Q: The target is riboflavin kinase from Candidatus Curtissbacteria.

Target sequence: MKSSPIKIRAKVVEGAGRGRRLGIPTINLDPQAAGILEEGIWVCQALFPQAFWGVLHFGPRPVFNEEEKTLEVYLFDFDKNLQVPLHLDLEVFDYIREVADFESPKKLIERIEEDIRVAKQKIKSYQIR

Starting minibinder: DLIDLFEELEEDIERQFKALEEEADPEERRELDEIMREWEEVARELKERIENAGRSELSIYAFIFVQLMRYVVDVIFRLWRRIGRRKR

Predicted structure:
């Protein structure tokens, strides 16, 4: 039986609003809010009060001198005119995959497109009564 | 404008690839050449998608572009680190 989504309240970190105006659609969050969440790519929903479905990344980015985990969300159909609050309420749904390091730019893009397709399929399944 | 941003970042990446070519040994150069080839292919394809996209598609392509840029910057950074360790 599918479990209830994991509820997270996360502080939005610097730059999220400005990147959104330039068409960069990710919101960066304080990774401490993830708690014991397994690292990977997840389906999520952000609550604003409007709800926006999306994908969530939690885990390391391969950056020099950095072992810090990042927490980011990409929201489908996000209204760029909405002000992003200081804290974002999230519900984390199904796991899609682990964080991966890719051997090529082409493989990266293929996997991201797959992630989005999988997320949208799962979202449709949640909405069946 | 997303195309303008794309072109600015593309120029920065190309400058970094050129700088790496000047410092790379044969093994590093072969790896760099392969990444550069694939970068050029995917950047061209993504730019074409952006030029032909409707409004809803632009958000997805912007997300993909950001992820692509992060990936390429990471590769460039790793290569510079490897070169720095080798030259010591």
């Amino acid at each position: 039986m599918k479990s209830s989504p994991i509820k997270i309240r996360a502080k939005v970190v610097e730059g999220a609003g400005r990147g959104r105006r330039l068409g960069i659609p990710t919101i960066n969050l304080d990774p401490q809010a993830a708690g014991i969440l397994e690292e990977g790519i997840w389906v999520c929903q952000a609550l604003f009060p409007q709800a926006f479905w999306g994908v969530l990344h939690f885990g390391p980015r391969p950056v020099f001198n950095e072992e810090e985990k990042t927490l980011e969300v990409y929201l489908f159909d996000f209204d760029k005119n909405l002000q992003v609050p200081l804290h974002l309420d999230l519900e984390v749904f199904d796991y899609i995959r682990e964080v991966a390091d890719f051997e090529s730019p082409k493989k990266l893009i293929e996997r991201i497109e797959e992630d989005i397709r999988v997320a949208k399929q799962k979202i449709k399944s949640y909405q069946i009564r | 404008d997303l195309i303008d941003l794309f072109e600015e970042l593309e120029e920065d990446i190309e400058r970094q690839f050129k700088a790496l070519e000047e410092e790379a040994d044969p093994e590093e150069r072969r790896e760099l050449d392969e990444i550069m080839r694939e970068w050029e292919e995917v950047a061209r394809e993504l730019k074409e998608r952006i030029e032909n996209a409707g409004r809803s598609e632009l958000s997805i392509y912007a997300f993909i572009f950001v992820q692509l840029m992060r990936y390429v910057v990471d590769v460039i950074f790793r290569l510079w680190r490897r070169i720095g360790r080798r030259k010591r």

A: The structures and binding outcomes here are all computed predictions, not measurements.

Q: Does mutating the binder's Val42 to Lys, Ser59 to Trp and Gln67 to Trp improve binding?

A: No, predicted binding is far worse. Trp59 gives up serine's hydrogen bond to target Tyr74. Lys42 adds contact with target Lys106, and Trp67 with target Tyr74, but the binder shifts position, perhaps to accommodate the extra bulk. The starting design remains the running best.

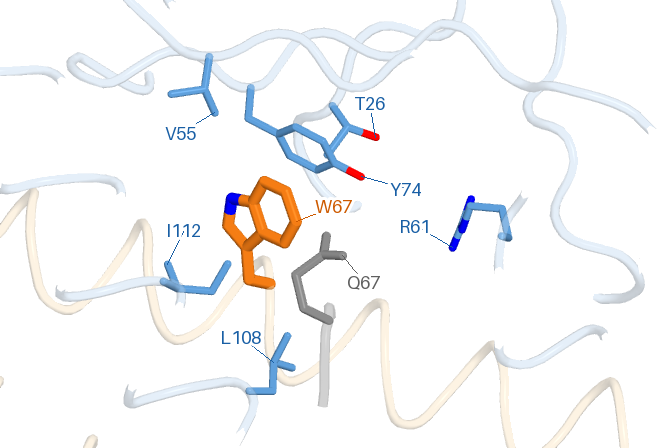
Gln67 to Trp, with the old side chain gray, the new one orange, and target residues including Tyr74 and Ile112 blue. Each close-up shows one of several predicted models, with close polar atoms joined by dashes; only those that persist from model to model count as bonds in the text.

Q: Is the variant with Ser59 to Val, Leu68 to Ile and Asp74 to Val a better binder?

A: No, it is predicted to be far poorer, and has no reliable placement on the target. The original residues touch target Tyr74, Pro105, Ile109 and Pro62. Valine cannot make serine's side-chain hydrogen bond, though any of the mutations could be responsible.

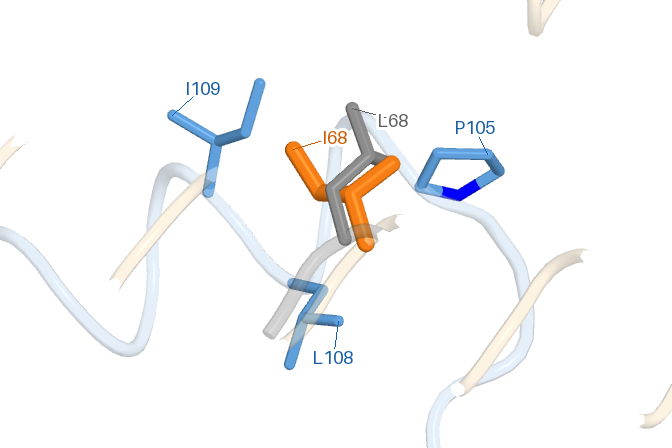
Leu68 to Ile beside target Pro105, Leu108 and Ile109.

Q: Is binding increased, decreased or unchanged by Leu5 to Tyr, Gln67 to Trp and Tyr71 to Val?

A: Greatly decreased in the prediction, with the binding mode left uncertain. Binder Tyr71 lies against target Phe102, Ser104, Pro105 and Leu108, hydrogen bonding to the backbone of the first two. Valine has neither ring nor hydroxyl, a plausible cost that cannot be separated from the other mutations.

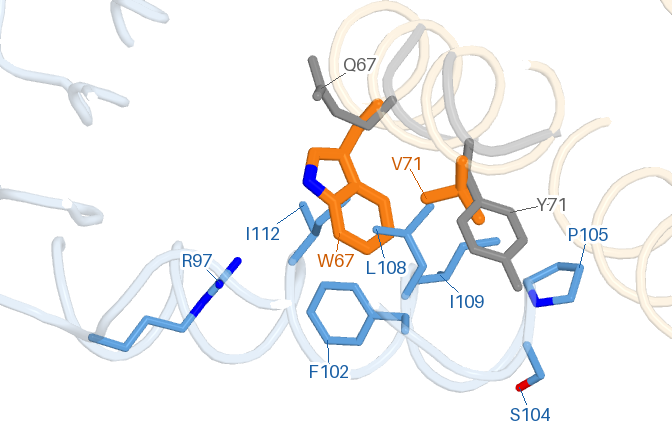
Tyr71 to Val and Gln67 to Trp, overlaid on the earlier pose near target Phe102, Ser104 and Ile112.

Q: Might Ile3 to Arg, Leu9 to Met and Ile64 to Leu make it bind more poorly?

A: No; it is expected to bind better, and becomes the running best. Leu64, in the binder's third helix, keeps target Ile109 and Glu113 and also reaches Ile112, suggesting a better hydrophobic fit. Arg3 and Met9 make no lasting contact, but may contribute indirectly. Binder Leu2 also gains packing, and binder Asp74 trades target Pro62 for a salt bridge with Arg61.

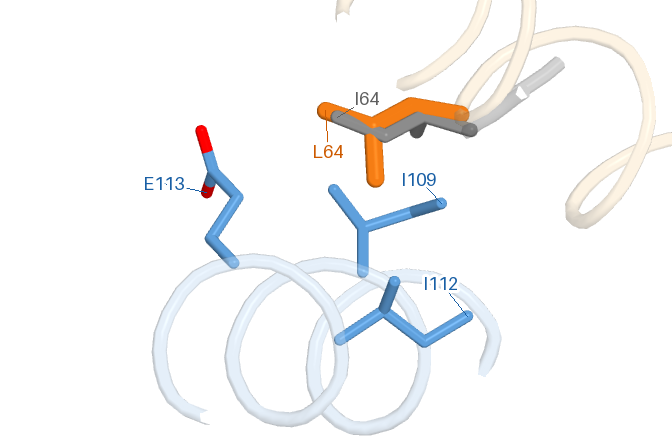
Ile64 to Leu beside target Ile109, Ile112 and Glu113.

Q: True or false: Arg70 to Ala strengthens binding.

A: False; predicted binding gets weaker. Binder Arg70 forms a salt bridge with target Glu72 while sitting near the target's like-charged Arg61. Alanine reaches neither, so the bridge seems to be worth more than relief from the repulsion.

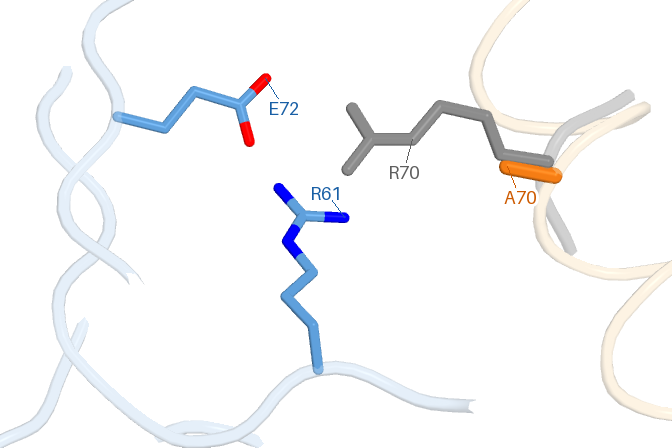
Arg70 to Ala with target Arg61 and Glu72.

Q: Could Leu5 to Val, Glu38 to His and Leu46 to Glu cost the binder some grip?

A: Yes, the modelled grip loosens. In the first helix, the shorter Val5 keeps target Leu22 but loses Arg18, whose salt bridge with binder Glu8 also goes. His38 touches target Ser104 as well as Pro105, while Glu46 puts a charge at the edge of target Ile109. Each mutation's share is unclear.

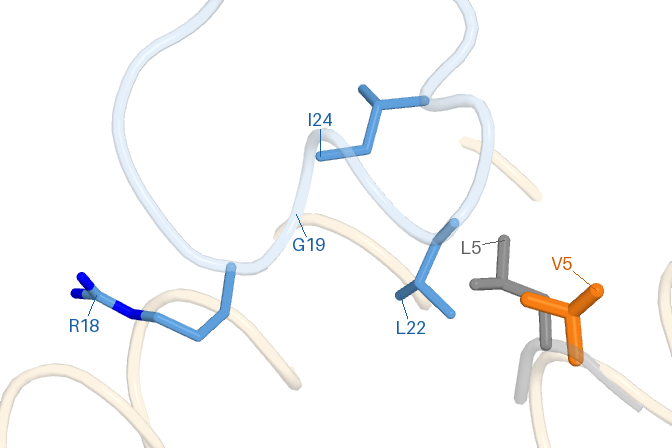
Leu5 to Val near target Arg18 and Leu22.

Q: Does Phe63 to Leu make it bind better?

A: No, predicted binding is far worse, and no convincing complex emerges. The ring of binder Phe63 nestles among target Tyr74, Ile112 and Ile116. Leucine is also hydrophobic, so this site probably needs the ring's size and flat shape.

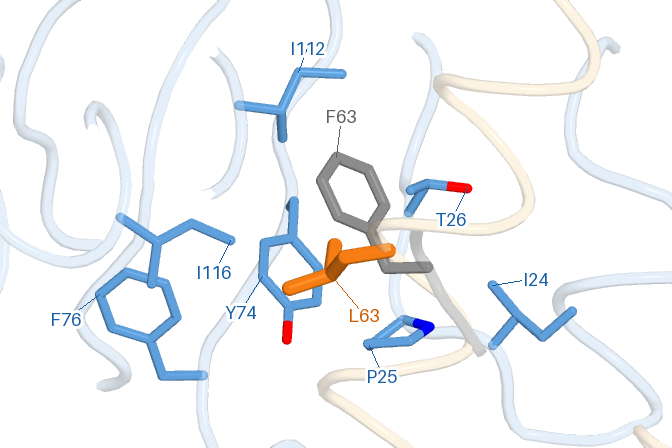
Phe63 to Leu, overlaid on the earlier pose among target Tyr74, Ile112 and Ile116.

Q: Does the variant with Val42 to Gln, Ser59 to Ile and Leu64 to Gln beat the running best?

A: No, it is a far poorer binder by prediction. Gln64 hydrogen bonds to target Glu113 and the Ile109 backbone, but burying a polar amide against isoleucines may cost more than those bonds repay. Gln42 trades target Pro105 for Ile109, Ile59 only grazes the target, and binder Arg78 loses its salt bridge with target Asp101, so several causes are possible.

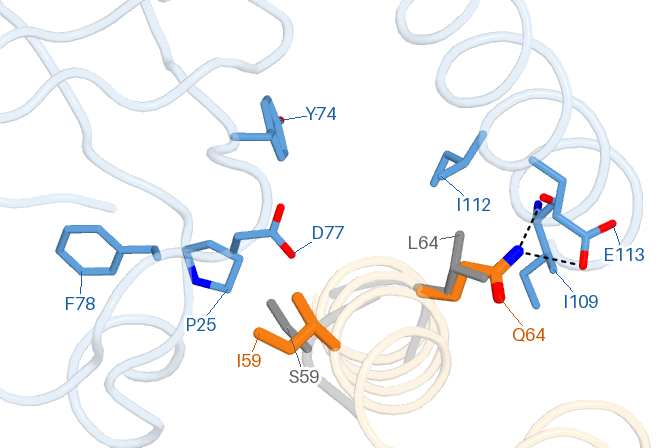
Leu64 to Gln and Ser59 to Ile with target residues including Phe78, Ile109 and Glu113.

Q: How would you classify the effect of Ile60 to Pro, Leu68 to Val and Arg70 to Ile?

A: Computed binding is sharply decreased, and the new contacts are too uncertain to describe. Proline could disturb binder Ile60's backbone hydrogen bond to target Tyr74. Valine has less reach toward target Pro105 and Ile109, and isoleucine has no charge to pair with target Glu72.

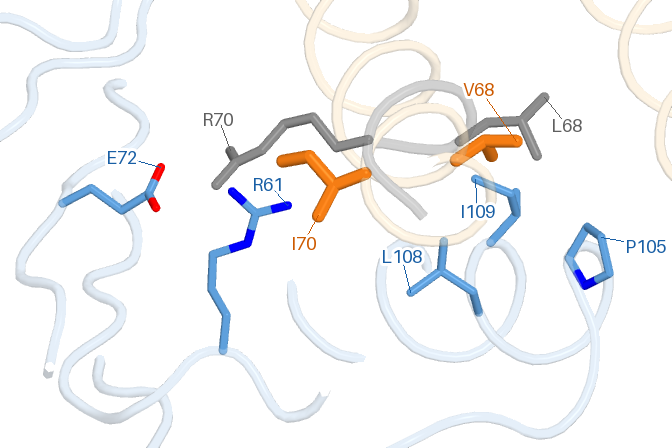
Arg70 to Ile and Leu68 to Val, overlaid on the earlier pose near target Glu72, Pro105 and Ile109.

Q: Might Arg49 to Leu, Phe63 to Met and Phe77 to Tyr weaken binding?

A: Yes, far poorer binding is expected, without a dependable pose. In the running best, Arg49 pairs with target Glu113, and Phe77 rests on target Val63 and Phe64. Losing the binder's Phe63 ring is a reasonable suspect, given the leucine result, but is not isolated here.

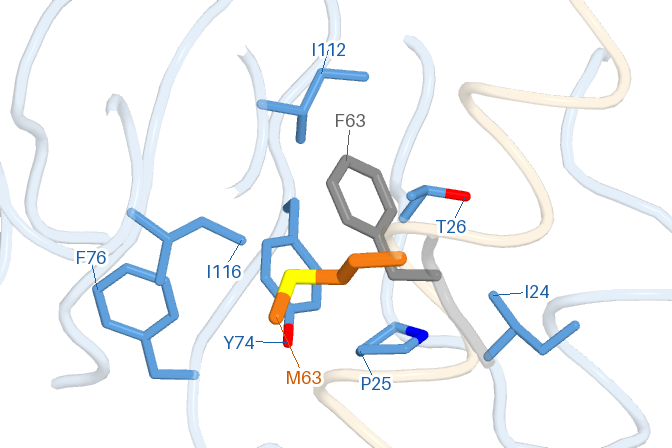
Phe63 to Met, overlaid on the earlier pose among target Tyr74, Ile112 and Ile116.

Q: True or false: Arg78 to Tyr improves binding.

A: False; predicted binding gets much weaker. The salt bridge to target Asp101 disappears, and tyrosine finds no stable partner. The binder's first helix also loses packing against target Leu22 and Ile24. The positive charge may help anchor the far end of the third helix.

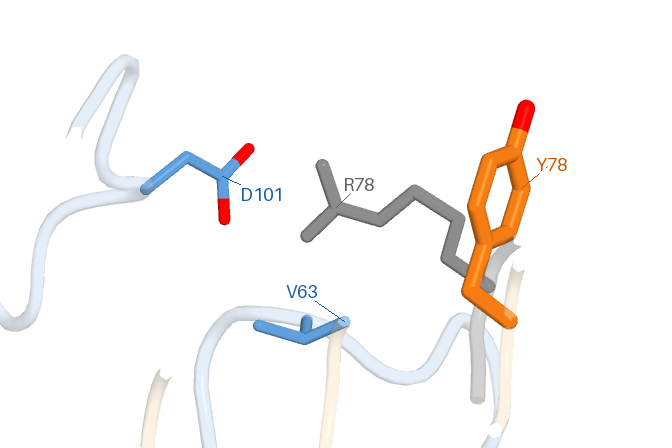
Arg78 to Tyr with target Val63 and Asp101.

Q: Could Arg49 to His, Phe63 to Ile and Tyr71 to Ile loosen the grip?

A: Yes, the predicted grip loosens greatly, and the binder cannot be placed with confidence. Besides replacing the arginine that pairs with target Glu113, this removes the rings facing target Tyr74 and Phe102. Branched isoleucines probably cannot fill the same spaces.

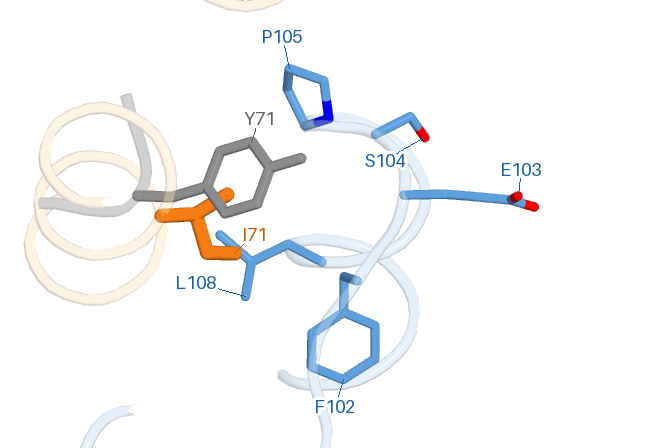
Tyr71 to Ile, overlaid on the earlier pose near target Phe102, Ser104 and Pro105.

Q: Do Leu5 to Asn, Ile60 to Leu and Asp74 to Ile make it bind better?

A: No, predicted binding stays about the same, so they are not kept. Asn5 lets go of target Arg18 and Leu22, while Leu60 preserves the backbone hydrogen bond to target Tyr74. Binder Ile74 loses the salt bridge to target Arg61 but touches Pro62 as well as Val63. Gains and losses may cancel.

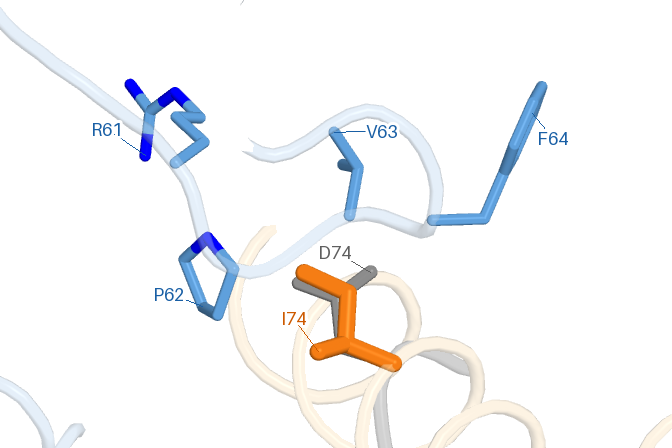
Asp74 to Ile beside target Arg61, Pro62 and Val63.

Q: Is the Arg78 to Ile variant better than the running best?

A: No, it is predicted to bind far more poorly. Ile78 settles against target Val63 and Phe64 as the binder shifts, and the bridge to target Asp101 is lost. Together with the tyrosine result, this suggests that hydrophobic bulk cannot replace that charge pair.

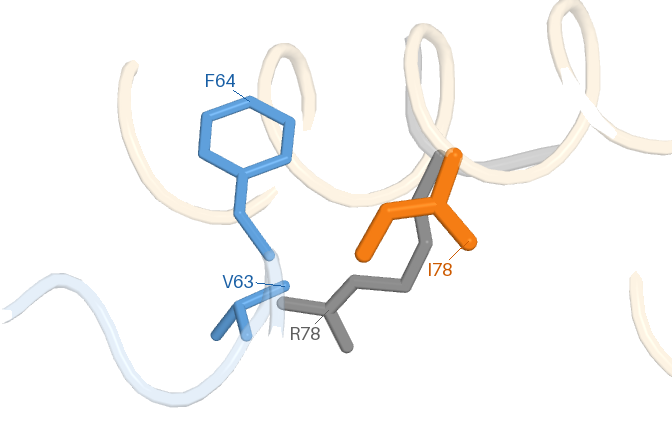
Arg78 to Ile near target Val63 and Phe64, with the old binder overlaid on the new pose.

Q: Increased, decreased or unchanged: what does Tyr61 to Pro do to binding?

A: Predicted binding is increased, making this the running best. Neither residue holds a target contact, so the effect looks indirect. Proline often suits the start of a helix and may steady the third one here. Binder Glu38 gains hydrogen bonds to target Ser104 and the Lys106 backbone, while binder Leu2 and Glu8 lose contacts.

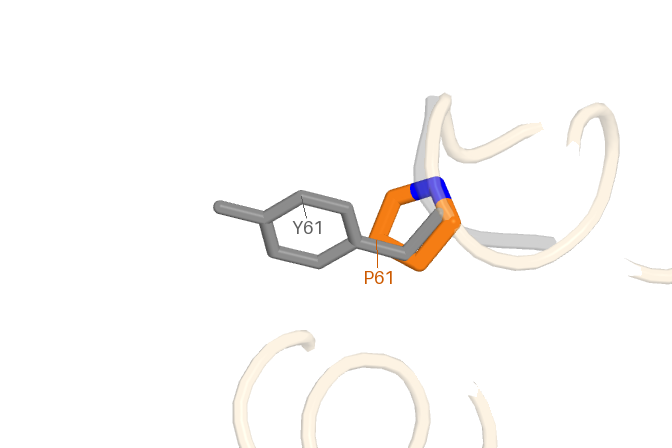
Tyr61 to Pro, with no target residue close enough to draw.

Q: Might Arg81 to Gln bind more poorly?

A: No; binding is expected to be similar, and the running best stands. Binder Arg81 only brushes target Pro62 and Val63, so little seems to be lost when glutamine falls short of them.

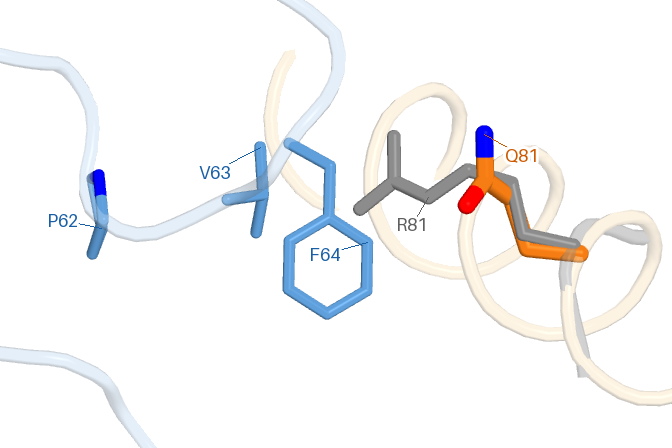
Arg81 to Gln near target Pro62, Val63 and Phe64.

Q: True or false: Arg49 to Asp strengthens binding.

A: False; predicted binding is essentially unchanged, and Arg49 stays. Aspartate loses the salt bridge to target Glu113, while binder Leu5 and Glu8 pick up target Arg21. Either the bridge matters little or the new contacts compensate.

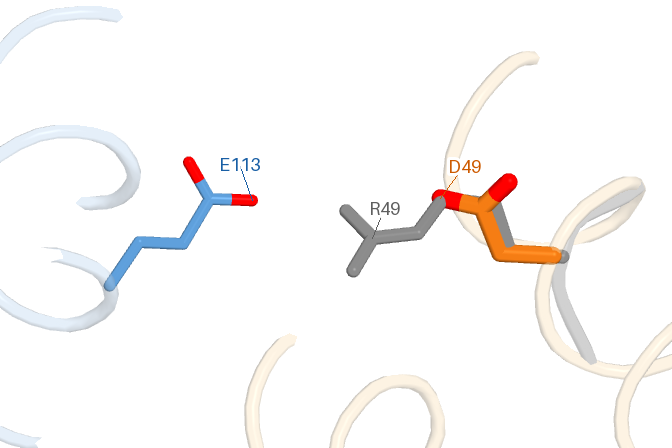
Arg49 to Asp with target Glu113.

Q: Which design is best overall?

A: The one carrying Ile3 to Arg, Leu9 to Met, Tyr61 to Pro and Ile64 to Leu. It is predicted to bind far better than the start, with a confidently modelled interface.

Its sequence: DLRDLFEEMEEDIERQFKALEEEADPEERRELDEIMREWEEVARELKERIENAGRSELSIPAFLFVQLMRYVVDVIFRLWRRIGRRKR

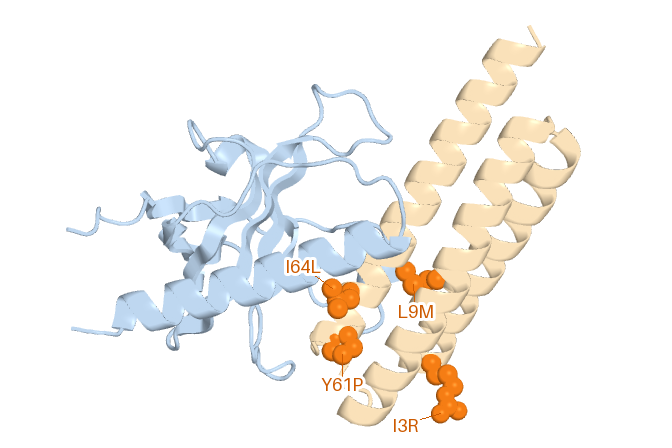
The final complex, with the target pale blue, the binder pale orange and side chains that differ from the start as orange spheres.

Q: What does this target want from a binder?

A: The predictions favor a third helix combining hydrophobic packing with specific charge pairs. Single mutations support an aromatic Phe63 against target Tyr74, Ile112 and Ile116, a positive Arg78 for target Asp101, and a positive Arg70 for target Glu72. They also favor Pro61 near the helix start.

Combined mutations point less firmly to Leu64 against target Ile109 and Ile112, and to Tyr71, with its ring and hydroxyl, at the target's Phe102 to Ser104 loop. Binder position 60 hydrogen bonds through its backbone with either isoleucine or leucine, and positions 49 and 81 tolerate the replacements tried.

The predictions argue against swapping the binder's central rings for aliphatic side chains or removing the charge at 70 or 78, and more tentatively against a polar residue at 64 or tryptophan at 67.